The nanobody covered a largely hydrophobic surface of human carboxypeptidase Z (CPZ), formed by helices and an adjoining loop. Isoleucine, leucine, valine and methionine side chains lay there among polar and acidic groups. All structures and effects on binding described here were computed predictions rather than measurements.

Target sequence: NPAGECHRPPAADSATCVDLQLRTCSDAAYNHTTFPNLLQHRSWEVVEASSEYILLSVLHQLLEGQCNPDLRLLGCAVLAPRCEGGWVRRPCRHICEGLREVCQPAFDAIDMAWPYFLDCHRYFTREDEGCYDP

Starting binder sequence: QVQLQESGGGLVQPGGSLRLSCAASGFTFDSYGMSWVRQAPGEGREWVSSINPSGGQTYYADSVKGRFTIARDNVKNTLYLLMDSLKSDDTAVYYCAKPYSGKYWFPYDYWGQGTQVTVSS

In silico complex, binder last:
Amino acid sequence: NPAGECHRPPAADSATCVDLQLRTCSDAAYNHTTFPNLLQHRSWEVVEASSEYILLSVLHQLLEGQCNPDLRLLGCAVLAPRCEGGWVRRPCRHICEGLREVCQPAFDAIDMAWPYFLDCHRYFTREDEGCYDP
Amino acid sequence: QVQLQESGGGLVQPGGSLRLSCAASGFTFDSYGMSWVRQAPGEGREWVSSINPSGGQTYYADSVKGRFTIARDNVKNTLYLLMDSLKSDDTAVYYCAKPYSGKYWFPYDYWGQGTQVTVSS
């Protein structure tokens, strides 16, 4: 569109979209992401060595059938955020808040704190700001 | 200064056994849970097993449950991973990891250098 006057998601910086290459996130509803991600990681090598990425494997192993895949996909939305048409989309805050409420007993049962990088207000936006359901 | 040093890796045939060790210093070892994490070639780091400060609670990934045993010696400040019935899929660099908080075993703030385990027929 040469006019460039379609509504843009709020908070969007222009971004270079790249292929999503995290195997644990291969079932995400989108195929493209960007760097830096929402945690400021700048490469797949940095992501794949991070504590945040390791947590996705813990969630798969310890919480399977309780909160997964919803919780794992929420983590994917932070580590490999959706990139669409040169813009970063943020996941919906109410999804994060709902999962935290539902999943907290499962975390308590294994003596694990809610993941610090799933801060529902810091990385997630409201529905009227153009968020998506991860 | 926190230091973690893994050892005990090597080349082993499928079905074989190894014992990995992680020597810990620079913190009050018996106040922290500890974990083993591995990284296979071309893949991200994958959690393997965790143990609480006293050693009374252990956790395992499904892929290693029944074959691997995590243990600790709080007198020698050493973490162990006893690996039995090894498979080619267990080939990886194995890391010892210390959590930030003594109450929880995630997230990690210190890592060792890793020890290579290679399982080949």
């Amino acid at each position: 569109n040469p006019a460039g006057e379609c509504h843009r998601p709020p908070a969007a910086d222009s971004a270079t979209c790249v292929d999503l290459q995290l195997r644990t996130c291969s079932d995400a509803a989108y195929n493209h992401t960007t760097f830096p991600n929402l945690l400021q990681h700048r490469s797949w090598e940095v992501v794949e060595a991070s504590s945040e990425y390791i947590l996705l494997s813990v969630l798969h192993q310890l919480l399977e059938g309780q909160c997964n895949p919803d919780l794992r996909l929420l983590g994917c939305a932070v580590l490999a955020p959706r990139c669409e048409g040169g813009w970063v989309r943020r996941p919906c805050r109410h999804i994060c808040e709902g999962l935290r409420e539902v999943c907290q007993p499962a975390f308590d049962a294994i003596d694990m704190a809610w993941p610090y990088f799933l801060d529902c207000h810091r990385y997630f936006t409201r529905e009227d700001e153009g968020c998506y359901d991860p | 200064q926190v230091q973690l040093q893994e050892s005990g890796g090597g080349l082993v045939q499928p079905g074989g056994s190894l014992r990995l060790s992680c020597a810990a210093s620079g913190f009050t070892f018996d106040s922290y849970g500890m974990s083993w994490v591995r990284q296979a070639p071309g893949e991200g780091r994958e959690w393997v097993s965790s143990i609480n400060p006293s050693g009374g609670q252990t956790y395992y990934a499904d892929s290693v449950k029944g074959r691997f045993t995590i243990a600790r010696d709080n007198v020698k400040n050493t973490l162990y991973l006893l690996m039995d019935s090894l498979k080619s899929d267990d080939t990886a660099v194995y890391y010892c990891a210390k959590p930030y908080s003594g109450k929880y075993w995630f997230p990690y703030d210190y890592w060792g250098q890793g020890t290579q385990v290679t399982v080949s027929s």

Residues were numbered sequentially along each chain, without an antibody numbering scheme. In the starting model, the binder's framework met the target's helical face around Ile54, Val58 and Leu62. Its third complementarity-determining region (CDR3) reached from that face to the target loop bearing Asp111, Met112, Ala113 and Tyr116. Each candidate was compared with its parent, the best design up to that point.

## Candidate 1: p.Tyr59Phe

The modeled complex suggested that p.Tyr59Phe, in CDR2, did not appreciably change binding relative to the parent. The tyrosine had only grazed target Ile110, whereas phenylalanine, which lacks the hydroxyl, packed against target Leu62 and Ile110. Contacts elsewhere were both gained and lost, which may explain why the added packing brought no net benefit. The edit was not kept.

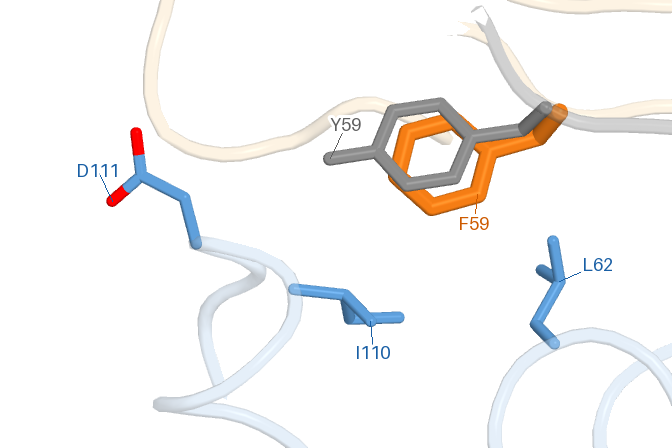
The p.Tyr59Phe edit, with the old side chain in gray, the new one in orange, and target Leu62, Ile110 and Asp111 in blue. Here and below, any dashes link polar atoms that lie close in one sampled model; the text counts only contacts that most of the models share.

## Candidate 2: p.Tyr59Val

The p.Tyr59Val edit was predicted to weaken binding greatly. The binder could not be placed on the target with confidence, so no new contacts could be compared with the tyrosine's light touch on target Ile110. A short, branched side chain may have been a poor substitute for a ring here, but the cause remained unresolved.

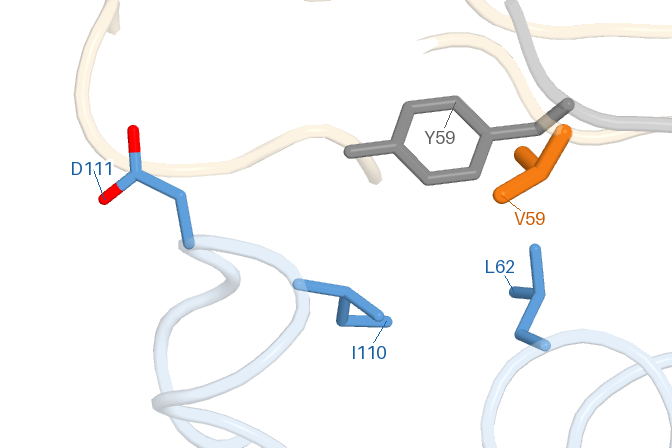
The p.Tyr59Val edit with target Leu62, Ile110 and Asp111.

## Candidate 3: p.Tyr59Trp

In the p.Tyr59Trp variant, the predicted interaction with the target was strengthened. Where tyrosine had scarcely reached target Ile110, tryptophan lay against target Leu62, Ile110 and Asp111. Its larger indole ring probably spanned this mostly nonpolar patch more fully than either tyrosine or phenylalanine could. This candidate became the parent.

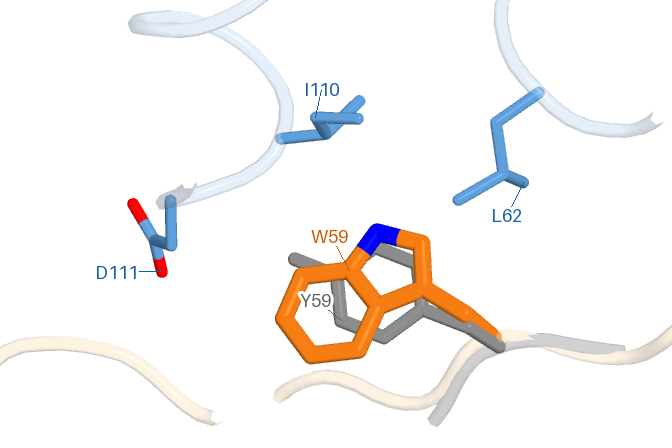
The p.Tyr59Trp edit beside target Leu62, Ile110 and Asp111.

## Candidate 4: p.Tyr108Gln

Modeling suggested that p.Tyr108Gln, in CDR3, loosened binding. In the new parent, the tyrosine made only marginal contact with target Ser51 and Ile54. Glutamine formed a hydrogen bond to Ser51 through its backbone but offered no packing against Ile54. The binder also shifted, losing the salt bridge from its Glu43 to target Arg23 and the contacts of its Arg45 with target Glu48 and Ile54. These losses may have outweighed the contacts gained, and the parent was retained.

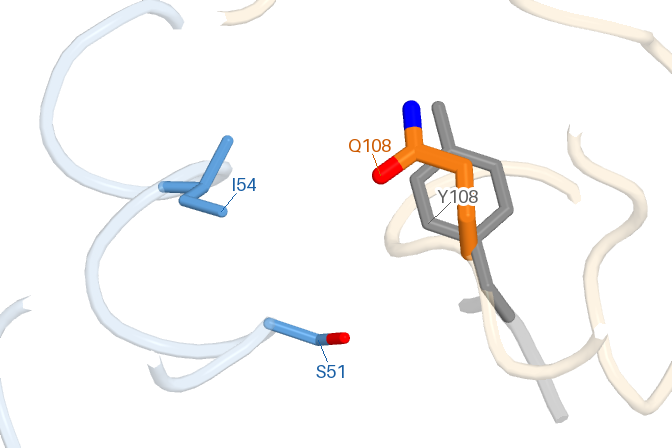
The p.Tyr108Gln edit with target Ser51 and Ile54.

## Candidate 5: p.Tyr108Met

The p.Tyr108Met edit weakened predicted binding. Unlike the loosely placed tyrosine, methionine packed against target Ile54 and made a backbone hydrogen bond to target Ser51. However, the binder again moved and gave up the same framework contacts from its Glu43 and Arg45. A flexible hydrophobic chain was apparently not enough to hold the parent's orientation, and the edit was set aside.

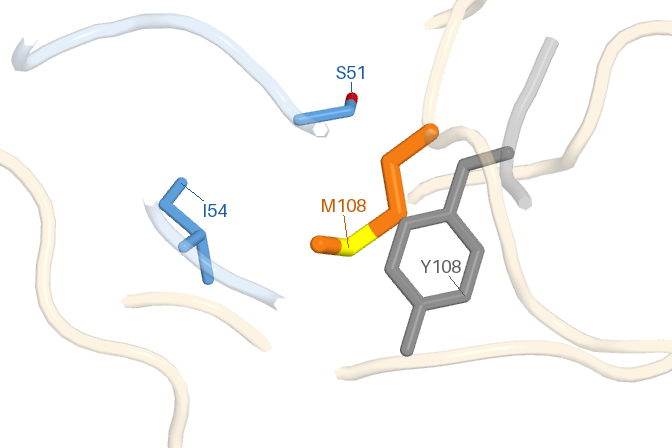
The p.Tyr108Met edit beside target Ser51 and Ile54.

## Candidate 6: p.Tyr108Trp

In the p.Tyr108Trp variant, the computed interaction was strengthened. Tryptophan turned the tyrosine's glancing contact with target Ile54 into packing, plausibly because a broad, rigid ring covers an aliphatic side chain well. The contacts explained the gain only in part, since binder Arg45 lost its backbone hydrogen bond with target Glu48, and binder Pro107 and Trp111 drew away from target Tyr116 and Ile54, respectively. The edit was carried forward alongside p.Tyr59Trp.

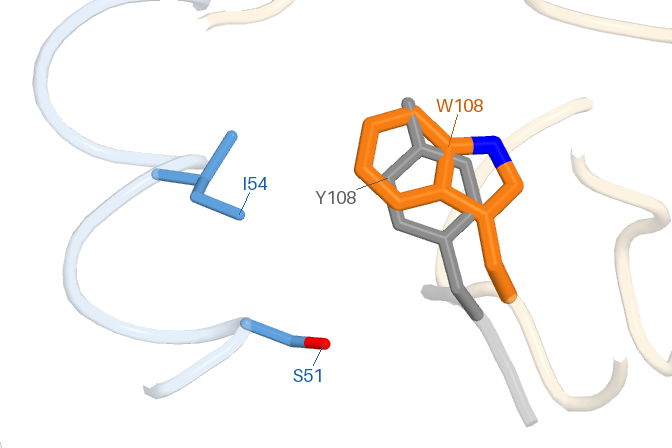
The p.Tyr108Trp edit with target Ser51 and Ile54.

## Candidate 7: p.Tyr104Trp

The modeled complex indicated that p.Tyr104Trp, in CDR3, loosened binding relative to the parent. Both the old and new rings rested on target Asp111, Met112 and Ala113, so the extra bulk reached no new partner. Binder Pro107 regained target Tyr116, but binder Phe106 lost target Met112, suggesting that the larger ring disturbed the neighboring hydrophobic packing. Tyrosine was retained.

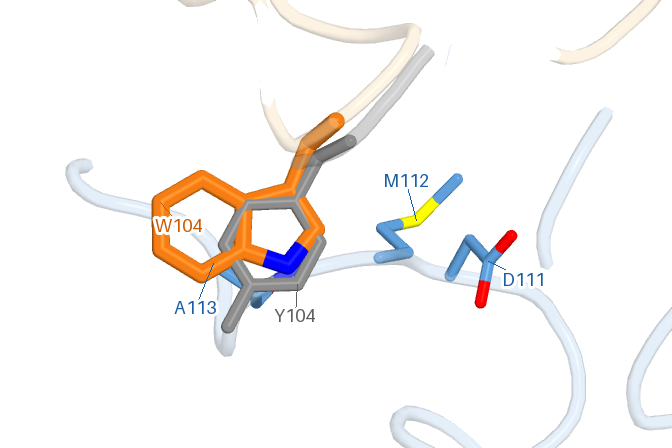
The p.Tyr104Trp edit with target Asp111, Met112 and Ala113.

## Candidate 8: p.Tyr104His

The p.Tyr104His edit was predicted to weaken binding. The smaller, more polar histidine kept the tyrosine's contacts with target Asp111, Met112 and Ala113. Binder Phe106 again lost target Met112, although both it and binder Pro107 now met target Tyr116. Because a larger and a smaller ring fared alike, tyrosine seemed the best fit of the three for this stretch of CDR3, and the parent stood.

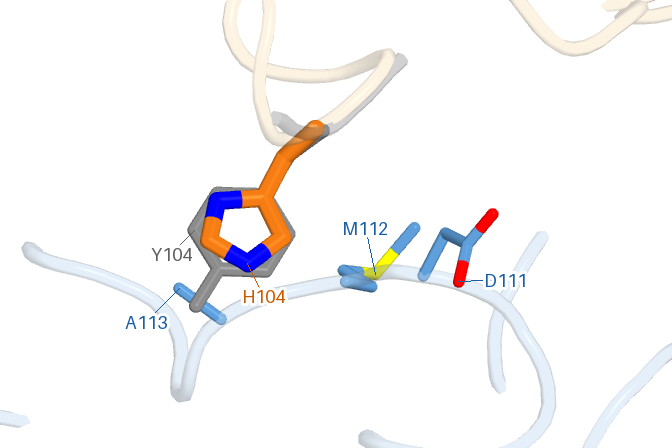
The p.Tyr104His edit beside target Asp111, Met112 and Ala113.

## Candidate 9: p.Gln57Arg

In the p.Gln57Arg variant, altered in CDR2, the predicted interaction was strengthened. Glutamine had merely brushed target Asp111. Arginine formed a salt bridge with that residue and a hydrogen bond to the backbone of target Ala109, so its length and positive charge appeared to suit this acidic spot. Binder Phe106 also gained packing against target Tyr116 and Phe117, while binder Trp59 and Trp105 lost target Leu62 and Val58, respectively. The edit joined the two tryptophan edits in the parent.

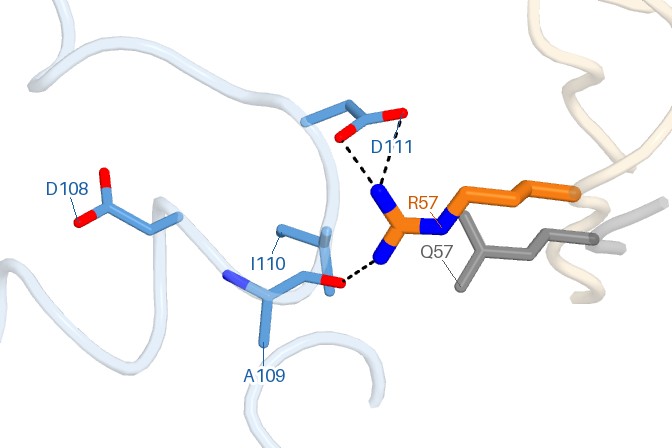
The p.Gln57Arg edit with target Asp108, Ala109, Ile110 and Asp111.

## Candidate 10: p.Trp105Lys

Modeling suggested that p.Trp105Lys, in CDR3, loosened binding severely. The tryptophan had packed against target Leu62 and Met112 while hydrogen-bonding to the backbone of target Ile110. Lysine bonded to the backbones of target Ile110 and Asp111 but supplied none of that packing, and binder Arg57 lost its salt bridge and hydrogen bond. Added polar contacts apparently could not replace the nonpolar surface of the indole. The edit was discarded.

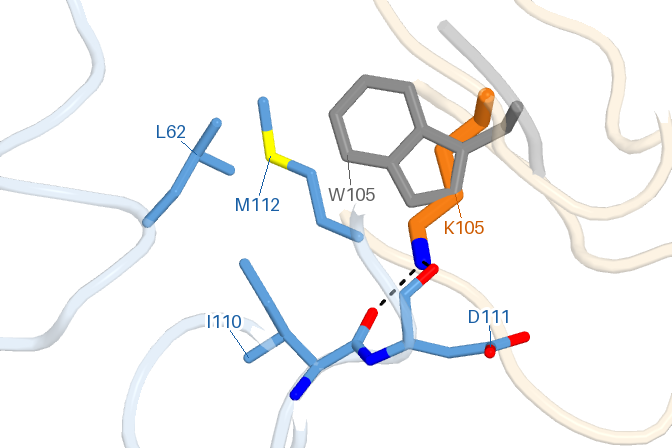
The p.Trp105Lys edit with target Leu62, Ile110, Asp111 and Met112.

## Candidate 11: p.Trp108His

The p.Trp108His edit greatly weakened predicted binding. In this parent, tryptophan lay against target Ser51 and Ile54. Histidine still packed against Ile54, reached target Ser50, and formed hydrogen bonds with target Ala49 and Ser51, so its own contacts did not explain the decline. The smaller ring may have buried less nonpolar surface, and elsewhere binder Arg45 and Trp59 lost their packing against target Ile54 and Asp111, respectively. Tryptophan was retained.

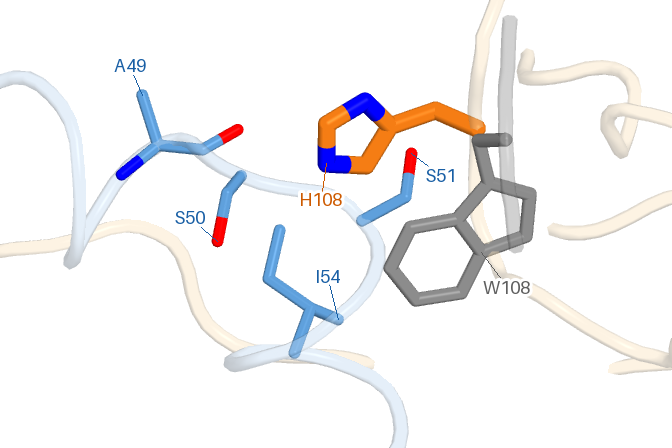
The p.Trp108His edit, with the old binder superimposed on the new pose, beside target Ala49, Ser50, Ser51 and Ile54.

## Candidate 12: p.Pro107Ser

In the p.Pro107Ser variant, the modeled interaction was much weakened. Serine touched target Tyr116 as proline had, but the binder settled differently. Despite some new contacts, its Arg45, Trp47 and Arg57 parted from target Ile54, Leu62 and Ala109, respectively. Proline restricts backbone rotation, so its main contribution was probably to shape CDR3. The parent was kept.

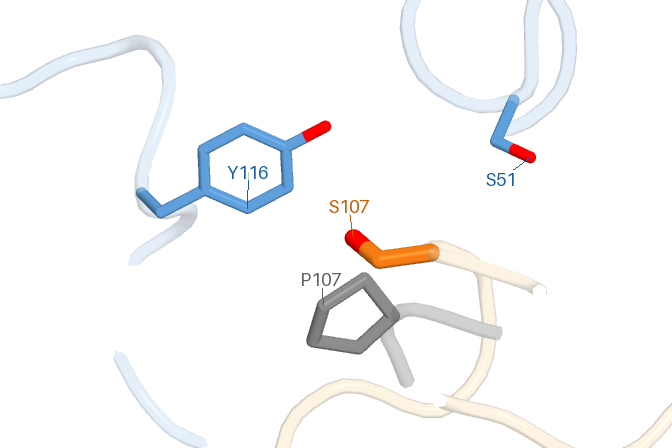
The p.Pro107Ser edit with target Ser51 and Tyr116.

## Candidate 13: p.Trp108Gln

The modeled complex suggested that p.Trp108Gln left binding far looser than in the parent. Glutamine contacted target Ser51 and Tyr116 but lacked the tryptophan's packing against target Ile54. The binder shifted, and its Arg45 and Trp47 lost target Ile54 and Val58, respectively. As in candidate 4, a flexible polar side chain seemed ill suited to this part of the helix, and the edit was not kept.

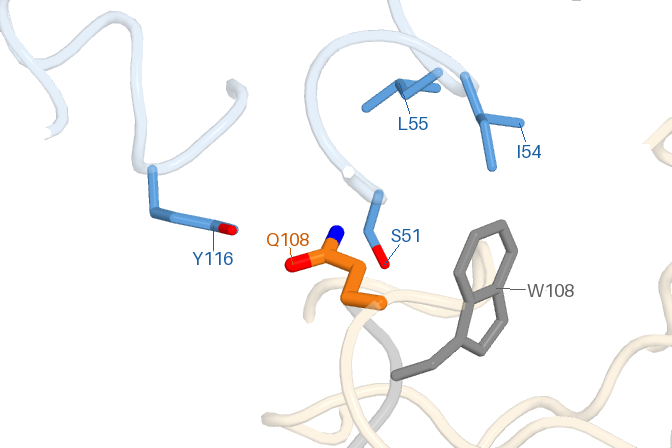
The p.Trp108Gln edit with target Ser51, Ile54, Leu55 and Tyr116.

## Candidate 14: p.Trp105Met

The p.Trp105Met edit was predicted to weaken binding greatly. Methionine only skimmed target Met112, and reproduced neither the tryptophan's packing against target Leu62 nor its hydrogen bond to the backbone of target Ile110. Binder Trp59 took up similar contacts, but binder Arg57 lost its salt bridge with target Asp111. Together with the lysine result, this suggested that neither hydrophobicity nor hydrogen bonding alone could stand in for the indole. The parent was retained.

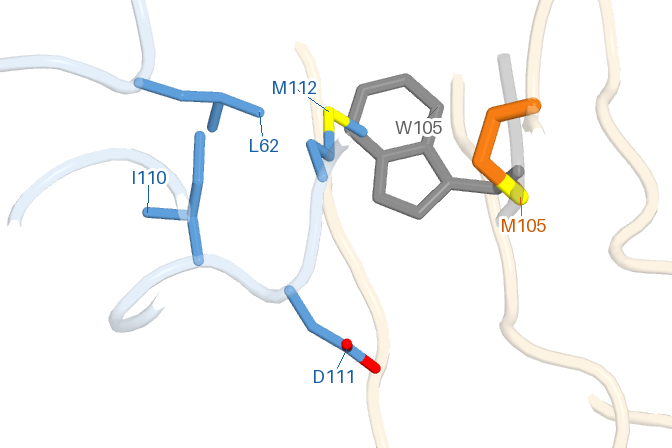
The p.Trp105Met edit beside target Leu62, Ile110, Asp111 and Met112.

## The preferred interface

The best design overall was candidate 9, which combined p.Gln57Arg, p.Tyr59Trp and p.Tyr108Trp. Its interface was modeled with confidence, and it was predicted to bind far better than the starting design.

Final binder sequence: QVQLQESGGGLVQPGGSLRLSCAASGFTFDSYGMSWVRQAPGEGREWVSSINPSGGRTWYADSVKGRFTIARDNVKNTLYLLMDSLKSDDTAVYYCAKPYSGKYWFPWDYWGQGTQVTVSS

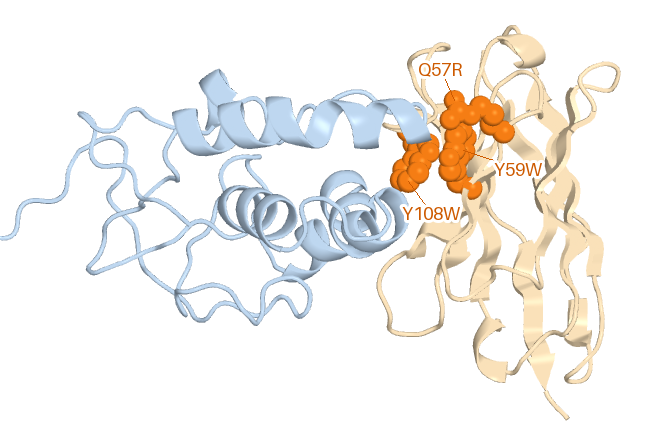
The whole final complex, with the target in pale blue, the binder in pale orange, and the side chains that differ from the start as orange spheres.

The predictions favored a binder that laid broad aromatic rings across the hydrophobic surface of CPZ. Tryptophan was preferred at binder position 59 against target Ile110 and Asp111, at position 105 against target Leu62 and Met112, and at position 108 against target Ser51 and Ile54. They also favored arginine at binder position 57 to pair with target Asp111, tyrosine at 104 along the target loop, and proline at 107, probably to hold CDR3 in shape. Binder Arg45, Trp47, Asp62 and Phe106 completed the modeled interface, although no edit tested them.

The predictions disfavored valine at binder position 59, serine at 107, and the smaller or more flexible side chains tried at 105 and 108, even when these added hydrogen bonds. Bulk was no general remedy, since tryptophan, like histidine, fell short of tyrosine at position 104. Larger side chains were favored where they reached target surface that the old residue had left largely uncovered.